# Side-chain changes in a minibinder against a FabA/FabZ dehydratase

The target is a FabA/FabZ beta-hydroxyacyl-(acyl-carrier-protein) dehydratase from Flavobacteriaceae.

Target sequence: MLIKGFYTVLKTTVVDTNTIHVTIKLNKDHDVFNGHFPGNPITPGVCMIQTIKEITQDQVNSTLFLQTISNIKFTALINPNINAELILELSIIEDNNTVKIKNITKFTDGTIALKCNGTFIKN

Starting binder sequence: SNELKYIVLGVGLKDGKYIVAIMNPEGKTEEYELEKDKNNYVRGTLKLDGKEIDFTIKLKKEEKDPLDDLFEIQSKILKIIFDIFLQ

Modelled complex:
Amino acid sequence: MLIKGFYTVLKTTVVDTNTIHVTIKLNKDHDVFNGHFPGNPITPGVCMIQTIKEITQDQVNSTLFLQTISNIKFTALINPNINAELILELSIIEDNNTVKIKNITKFTDGTIALKCNGTFIKN
Amino acid sequence: SNELKYIVLGVGLKDGKYIVAIMNPEGKTEEYELEKDKNNYVRGTLKLDGKEIDFTIKLKKEEKDPLDDLFEIQSKILKIIFDIFLQ
């Protein structure tokens, strides 16, 4: 993990050939929240993109470099003091050296926090 | 404090352009397109409290993954907002 100690994976469920659901728990005490913001932690969106990249790397067993993050929509604030558990619904399609993902990140009650599409290049 | 009026939600990358998403005090998300030049300068204009704020960010060289630039851009835009509203 490039952001050491930011999250832990609680569960990975294979839904179909290209789709997994990954439940994670954020570490509310992680240093990234000190600058964003003391007493009211709001998860930086780039930390979620890095998390998506790391989970995708594990699924494809390859080092990935970001090419595109598109159709990004942040629809709720992620405050780990209020709700630290997230479900990442990931569609992952490999094509040669390209890995394309669609992500919907939800709280456990089904509320959507983040949607995005991404393209990564294998190293 | 806990009373920040603008929140940097995240930064994206599409077709060589950076897109920053900022939530305003009314809870509405606004997206801003930024331009990165060959010398690693990133430029854009934010609309904060009815005012247009032009800015330039000099990125560090030597990135191997564009995601590292996203971290730097998000951090520096957050600082711009802090400097304007929390001085």

All structures and outcomes described here are computed rather than measured, and real binding may differ.

## Glutamate 31 to tyrosine

Grafting the change of glutamate 31 to tyrosine onto the starting binder greatly improves its predicted grip on the target. On the binder's third strand, the glutamate only grazes the target's Ile72. The tyrosine extends this light contact to Lys73 and Phe74. An uncharged aromatic ring may suit this partly hydrophobic strand better than a carboxylate, although such faint contacts hardly explain so large a gain. This design becomes the baseline.

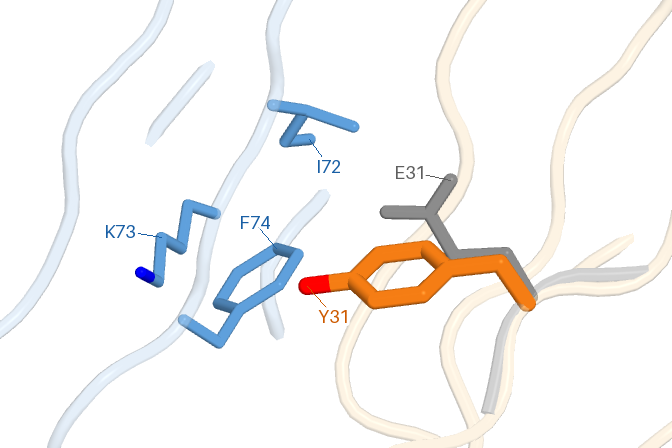
Glutamate 31 to tyrosine, with the old side chain in gray, the new one in orange and the target's Ile72, Lys73 and Phe74 in blue. Throughout, dashed lines are the polar contacts of just the one model drawn; the text goes by what most predictions agree on, which may be fewer bonds.

## Glycine 12 to tyrosine

When glycine 12 is changed to tyrosine, the modelled complex is tighter. Glycine, in the binder's first strand, has no side chain and scarcely reaches the target's Ile69 and Ile72. Tyrosine rests against both, and covering these hydrophobic residues probably accounts for the gain.

Other contacts shift too. The backbone of binder Asp15 gains a hydrogen bond to target Thr68, and binder Lys64 settles against target Phe65. Binder Lys14 stops packing against target Ser70, while binder Pro66 and Leu70 leave target Leu66. Tyr12 joins Tyr31 in the baseline.

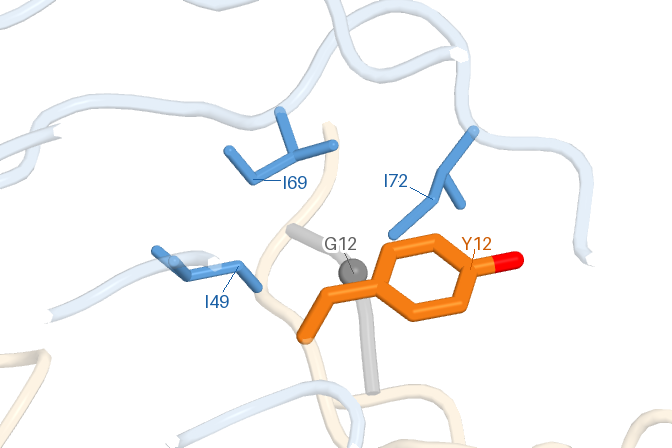
Glycine 12 to tyrosine, beside the target's Ile49, Ile69 and Ile72.

## Leucine 13 to histidine

One would expect the leucine 13 to histidine variant to bind the target far more weakly than the baseline. Leu13, also in the first strand, forms a main-chain hydrogen bond with the backbone of target Ile69. With histidine, the binder cannot be placed reliably, so no new contacts can be described. A polar ring may fit poorly where the aliphatic side chain sits. Leucine stays.

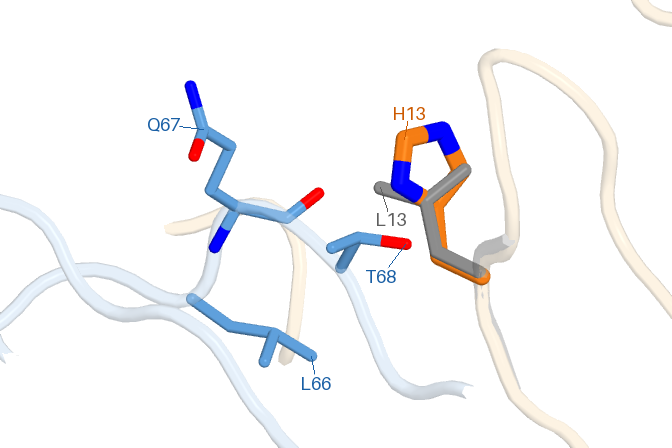
Leucine 13 to histidine, near the target's Leu66, Gln67 and Thr68.

## Leucine 9 to phenylalanine

Following the change of leucine 9 to phenylalanine, the complex is predicted to be much less stable. This first-strand leucine bonds backbone to backbone with target Gly45 and lies against target Phe74. Phenylalanine keeps both interactions and also reaches the target's Ala76 and Leu77. The added contacts do not explain the loss, but a broad, rigid ring may be hard to accommodate here. The baseline keeps Leu9.

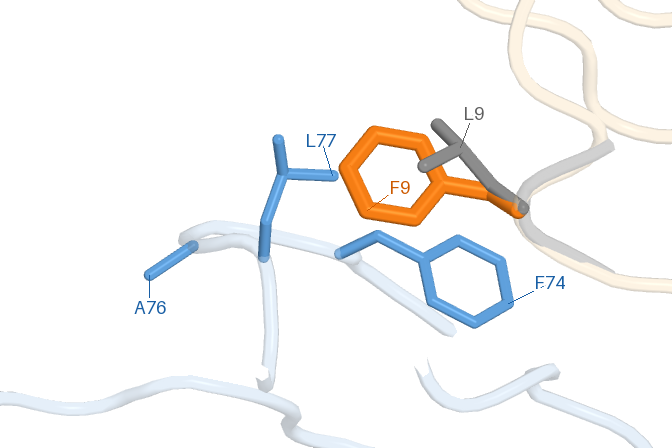
Leucine 9 to phenylalanine, with the target's Phe74, Ala76 and Leu77.

## Leucine 13 to tryptophan

Grafting the change of leucine 13 to tryptophan onto the baseline sharply loosens its modelled grip. The main-chain bond to target Ile69 survives, and the backbone of Trp13 adds a hydrogen bond to target Thr68, so the contacts give no reason for the decline. Taken with histidine, the result suggests that the position accepts rings poorly. The change is dropped.

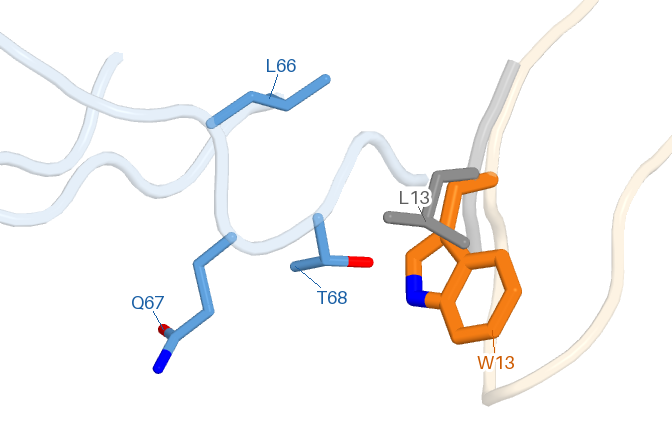
Leucine 13 to tryptophan, alongside the target's Leu66, Gln67 and Thr68.

## Leucine 13 to valine

When leucine 13 is replaced by valine, the predicted strength of the complex is essentially no different. Valine preserves the backbone bond to target Ile69 and comes to rest against target Leu66. It is compact, nonpolar and well suited to a beta strand, which may be why it can stand in for leucine. With no clear advantage, it is not carried forward.

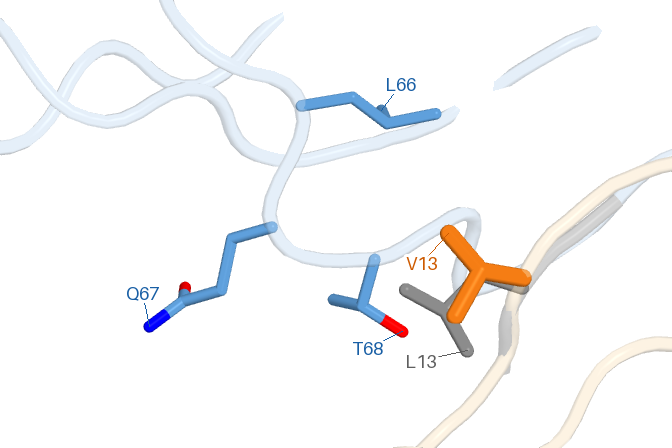
Leucine 13 to valine, next to the target's Leu66, Gln67 and Thr68.

## Leucine 78 to threonine

The leucine 78 to threonine variant is expected to bind more tightly than the baseline. Position 78 lies on the binder's helix, where leucine contacts His36 in a target loop. Threonine touches both His36 and its neighbor Phe37. A turn earlier in the helix, binder Gln74 recovers a hydrogen bond to the backbone of target Val46, which is also present in the starting design. The shorter side chain may let the helix seat better against the loop. The baseline now carries Tyr12, Tyr31 and Thr78.

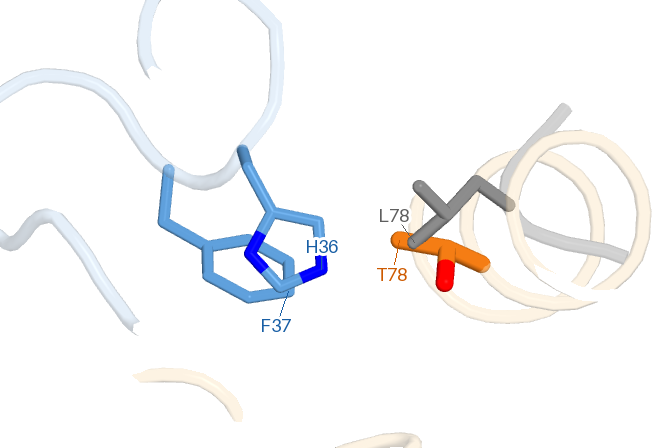
Leucine 78 to threonine, with the target's His36 and Phe37.

## Lysine 64 to methionine

Following the change of lysine 64 to methionine, the modelled complex is about equally stable. The lysine, in a binder loop, leans on target Phe65, whereas methionine finds no lasting partner on the target. Neither that contact nor the positive charge appears to contribute much. Lys64 is retained.

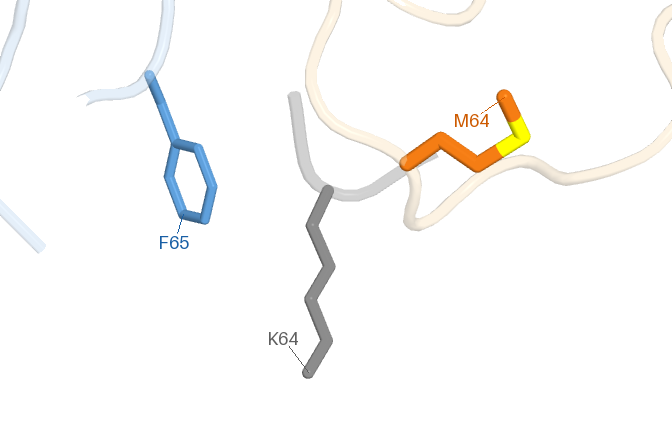
Lysine 64 to methionine, near the target's Phe65.

## Leucine 9 to methionine

Grafting the change of leucine 9 to methionine onto the baseline leaves its predicted grip essentially unchanged. Methionine maintains the backbone bond to target Gly45 and the packing against Phe74, and extends to target Leu77. Its flexible chain can presumably adapt to a space that suits phenylalanine poorly, but the longer reach brings no evident benefit. Leu9 remains.

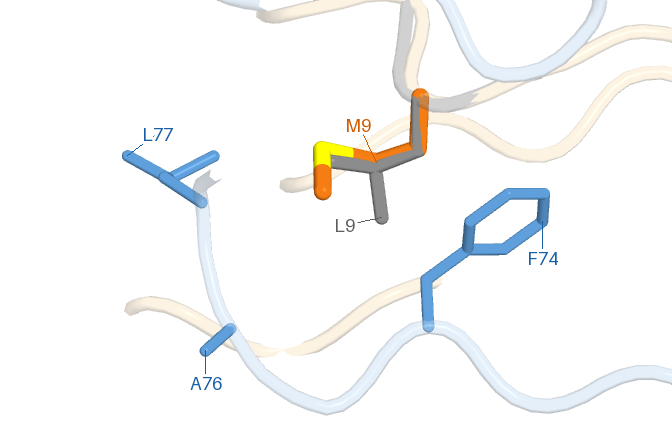
Leucine 9 to methionine, beside the target's Phe74, Ala76 and Leu77.

## Leucine 13 to lysine

When lysine is introduced in place of leucine 13, the computed complex is far weaker. In the present baseline, the backbone of Leu13 bonds to the target's Thr68 and Ile69. Lysine keeps both bonds, so they cannot account for the difference. The likeliest reading of the variants here is that the site needs a modest aliphatic side chain and tolerates neither rings nor a long, charged group. That need could arise from the binder's own packing as well as from the interface. Lysine is not adopted.

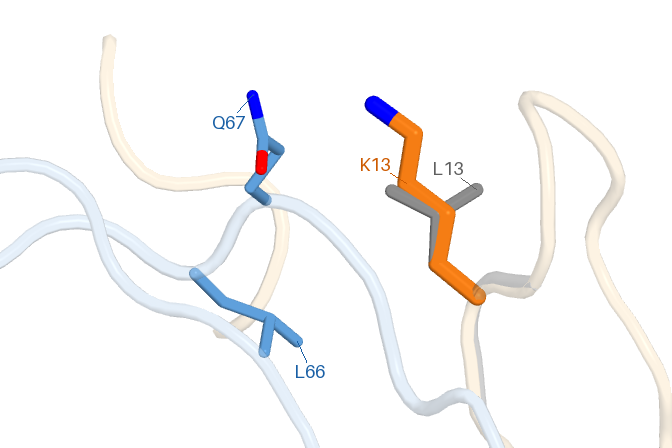
Leucine 13 to lysine, near the target's Leu66 and Gln67.

## Valine 11 to phenylalanine

One would expect the valine 11 to phenylalanine variant to bind much more weakly than the baseline. From the first strand, valine just brushes Val46 and Ile49 on a target helix. Phenylalanine presses against Val46, but the backbone of binder Asp15 loses its hydrogen bond to target Thr68, and binder Leu67 loses contact with target Lys53. These losses elsewhere suggest that the ring gains its local contact by displacing other parts of the binder. Val11 stays.

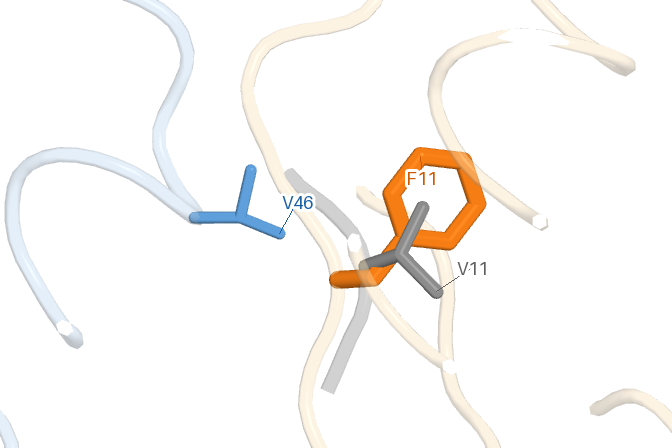
Valine 11 to phenylalanine, with the target's Val46.

## Leucine 4 to glycine

Following the change of leucine 4 to glycine, the predicted stability of the complex is about the same. Leu4, in a loop near the binder's N-terminus, rests on target Phe37, and glycine makes no persistent contact. Binder Ile7 takes over at Phe37, and the backbone of binder Val8 gains a hydrogen bond to target His36, while binder Gln74 loses its bond to target Val46. These exchanges may roughly cancel. The baseline keeps Leu4.

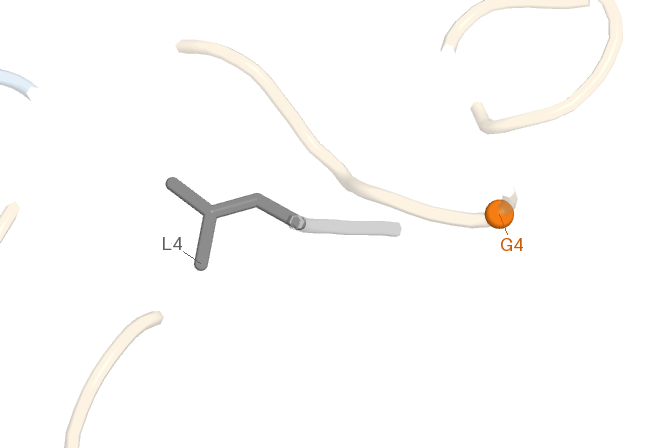
Leucine 4 to glycine, with the old binder laid onto the new pose and no target residue close enough to be drawn.

## Leucine 9 to phenylalanine, revisited

Grafting the change of leucine 9 to phenylalanine onto the baseline that now includes Thr78 loosens its predicted grip, though less severely than before. The ring again adds the target's Ala76 and Leu77 to leucine's contacts with Gly45 and Phe74. Binder Ile7 also gains contact with target Leu77, and binder Tyr12 with target Phe74. A decline in both backgrounds, despite wider contact, supports the inference that the ring is the wrong shape for this site. The change is set aside.

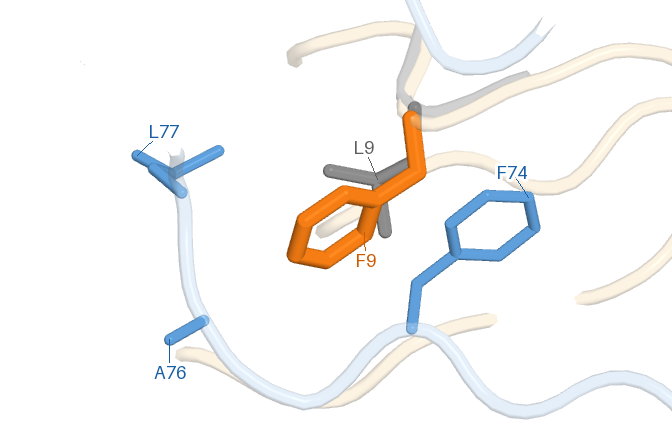
Leucine 9 to phenylalanine in the binder carrying Thr78, with the target's Phe74, Ala76 and Leu77.

## Phenylalanine 71 to methionine

When phenylalanine 71 is changed to methionine, the modelled complex is about as tight as before. From the binder's helix, Phe71 lies against the target's Met1, Val46 and Cys47. Methionine keeps Val46 and trades the others for Ile3 and Gln50. This largely nonpolar surface seems able to accept a flexible chain as readily as a ring. Phe71 is retained.

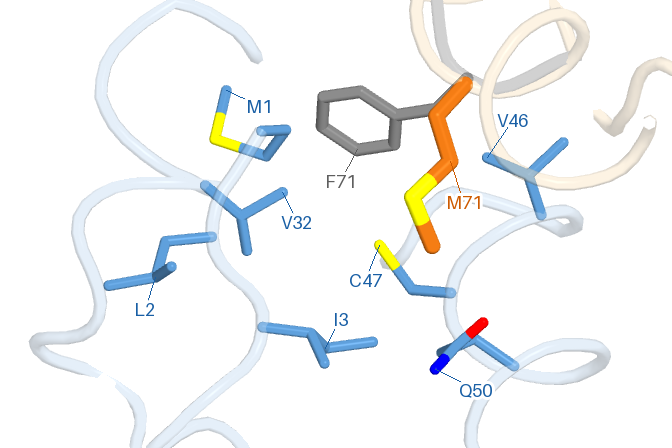
Phenylalanine 71 to methionine, among target residues including Met1, Ile3, Val46, Cys47 and Gln50.

## Phenylalanine 71 to valine

The phenylalanine 71 to valine variant is expected to bind about as tightly as the baseline. The much smaller side chain gives up the target's Met1 and Cys47 and touches only Val46. Phenylalanine, methionine and valine all share that contact, so it may be the one that matters, with extra bulk adding little. The baseline is unchanged.

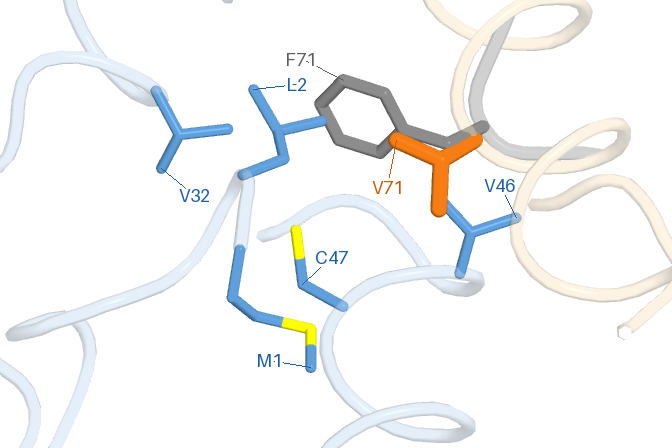
Phenylalanine 71 to valine, with target residues including Met1, Val46 and Cys47.

## Alanine 21 to valine

Following the change of alanine 21 to valine, the computed complex is about equally stable. Both side chains meet target Phe74 from the binder's second strand, and in the valine design binder Ile7 also touches target Phe37. There appears to be room for the added methyl groups but little to gain from them. Ala21 stays.

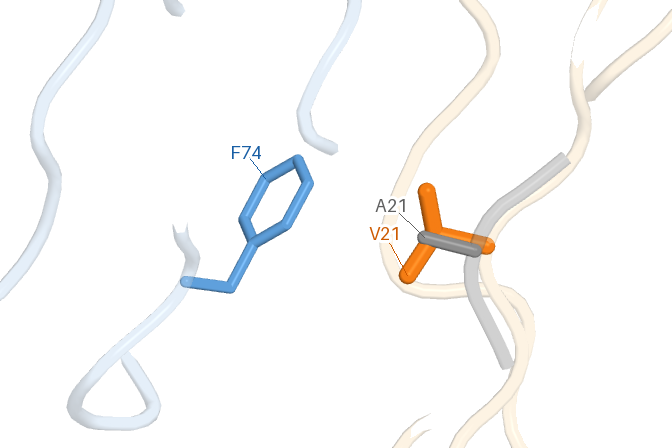
Alanine 21 to valine, beside the target's Phe74.

## Leucine 67 to phenylalanine

Grafting the change of leucine 67 to phenylalanine onto the baseline greatly loosens its predicted grip. In the binder's helix, either side chain nestles among the target's Ile49, Gln50, Lys53 and Leu66. With phenylalanine, however, binder Asp65 loses both its contact with target Phe65 and its hydrogen bond to the backbone of target Leu66. Binder Tyr31 gains a bond to the backbone of target Ile72, which evidently does not compensate. Leucine probably fills the site already, so that a larger ring pushes the adjoining binder loop away. Leu67 is kept.

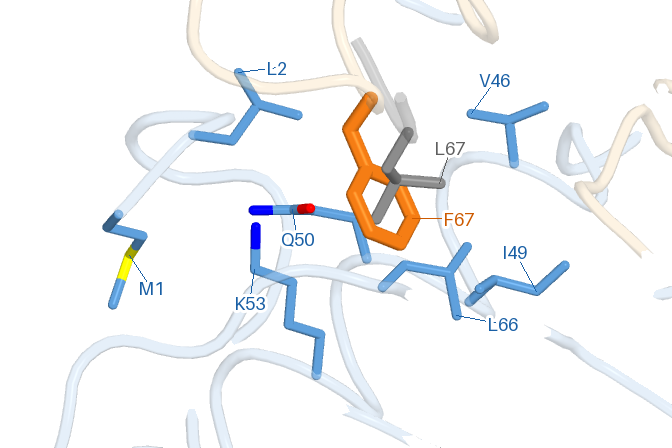
Leucine 67 to phenylalanine, among target residues including Ile49, Gln50, Lys53 and Leu66.

## The resulting design

The best design combines glycine 12 to tyrosine, glutamate 31 to tyrosine and leucine 78 to threonine. It is predicted to bind far better than the starting binder, and its interface is modelled with confidence.

Final binder sequence: SNELKYIVLGVYLKDGKYIVAIMNPEGKTEYYELEKDKNNYVRGTLKLDGKEIDFTIKLKKEEKDPLDDLFEIQSKITKIIFDIFLQ

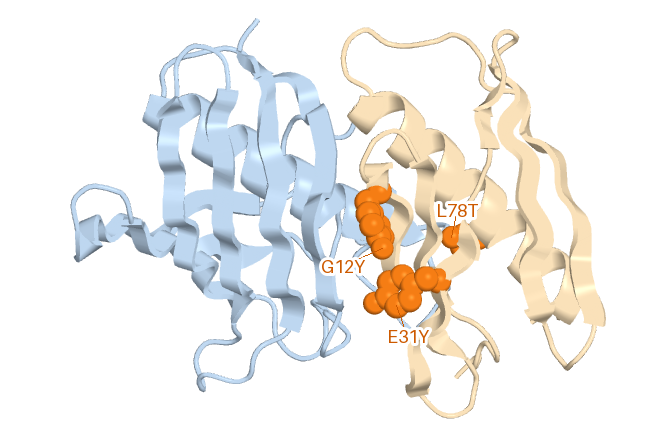
The whole final complex, with the target in pale blue, the binder in pale orange and the side chains that differ from the start as orange spheres.

## What the target wants from a binder

The predictions favor a binder strand held by backbone hydrogen bonds, from position 9 to target Gly45 and from positions 13 and 15 to the target's Thr68 and Ile69. Its side chains work best as leucine or methionine at 9, valine at 11, and leucine or valine at 13. Tyrosine is favored at 12, where it covers the target's Ile69 and Ile72, and at 31, beside the target strand from Ile72 to Phe74.

On the binder's helix, the predictions favor leucine at 67 and threonine at 78, the latter against the target's His36 and Phe37. Position 71 accepts nonpolar side chains of varied size against target Val46. Binder Asp65, with its salt bridge to target Lys53, and binder Gln74, bonded to the backbone of target Val46, supply polar contacts, although neither is varied directly. Positions 4, 21 and 64 tolerate the changes tried.

The changes to avoid are phenylalanine at 9, 11 or 67, and histidine, tryptophan or lysine at 13. In these models, a larger side chain helps where it covers available hydrophobic surface, as at 12, and tends to hurt where an aliphatic residue already seems to fit, even when it touches more of the target.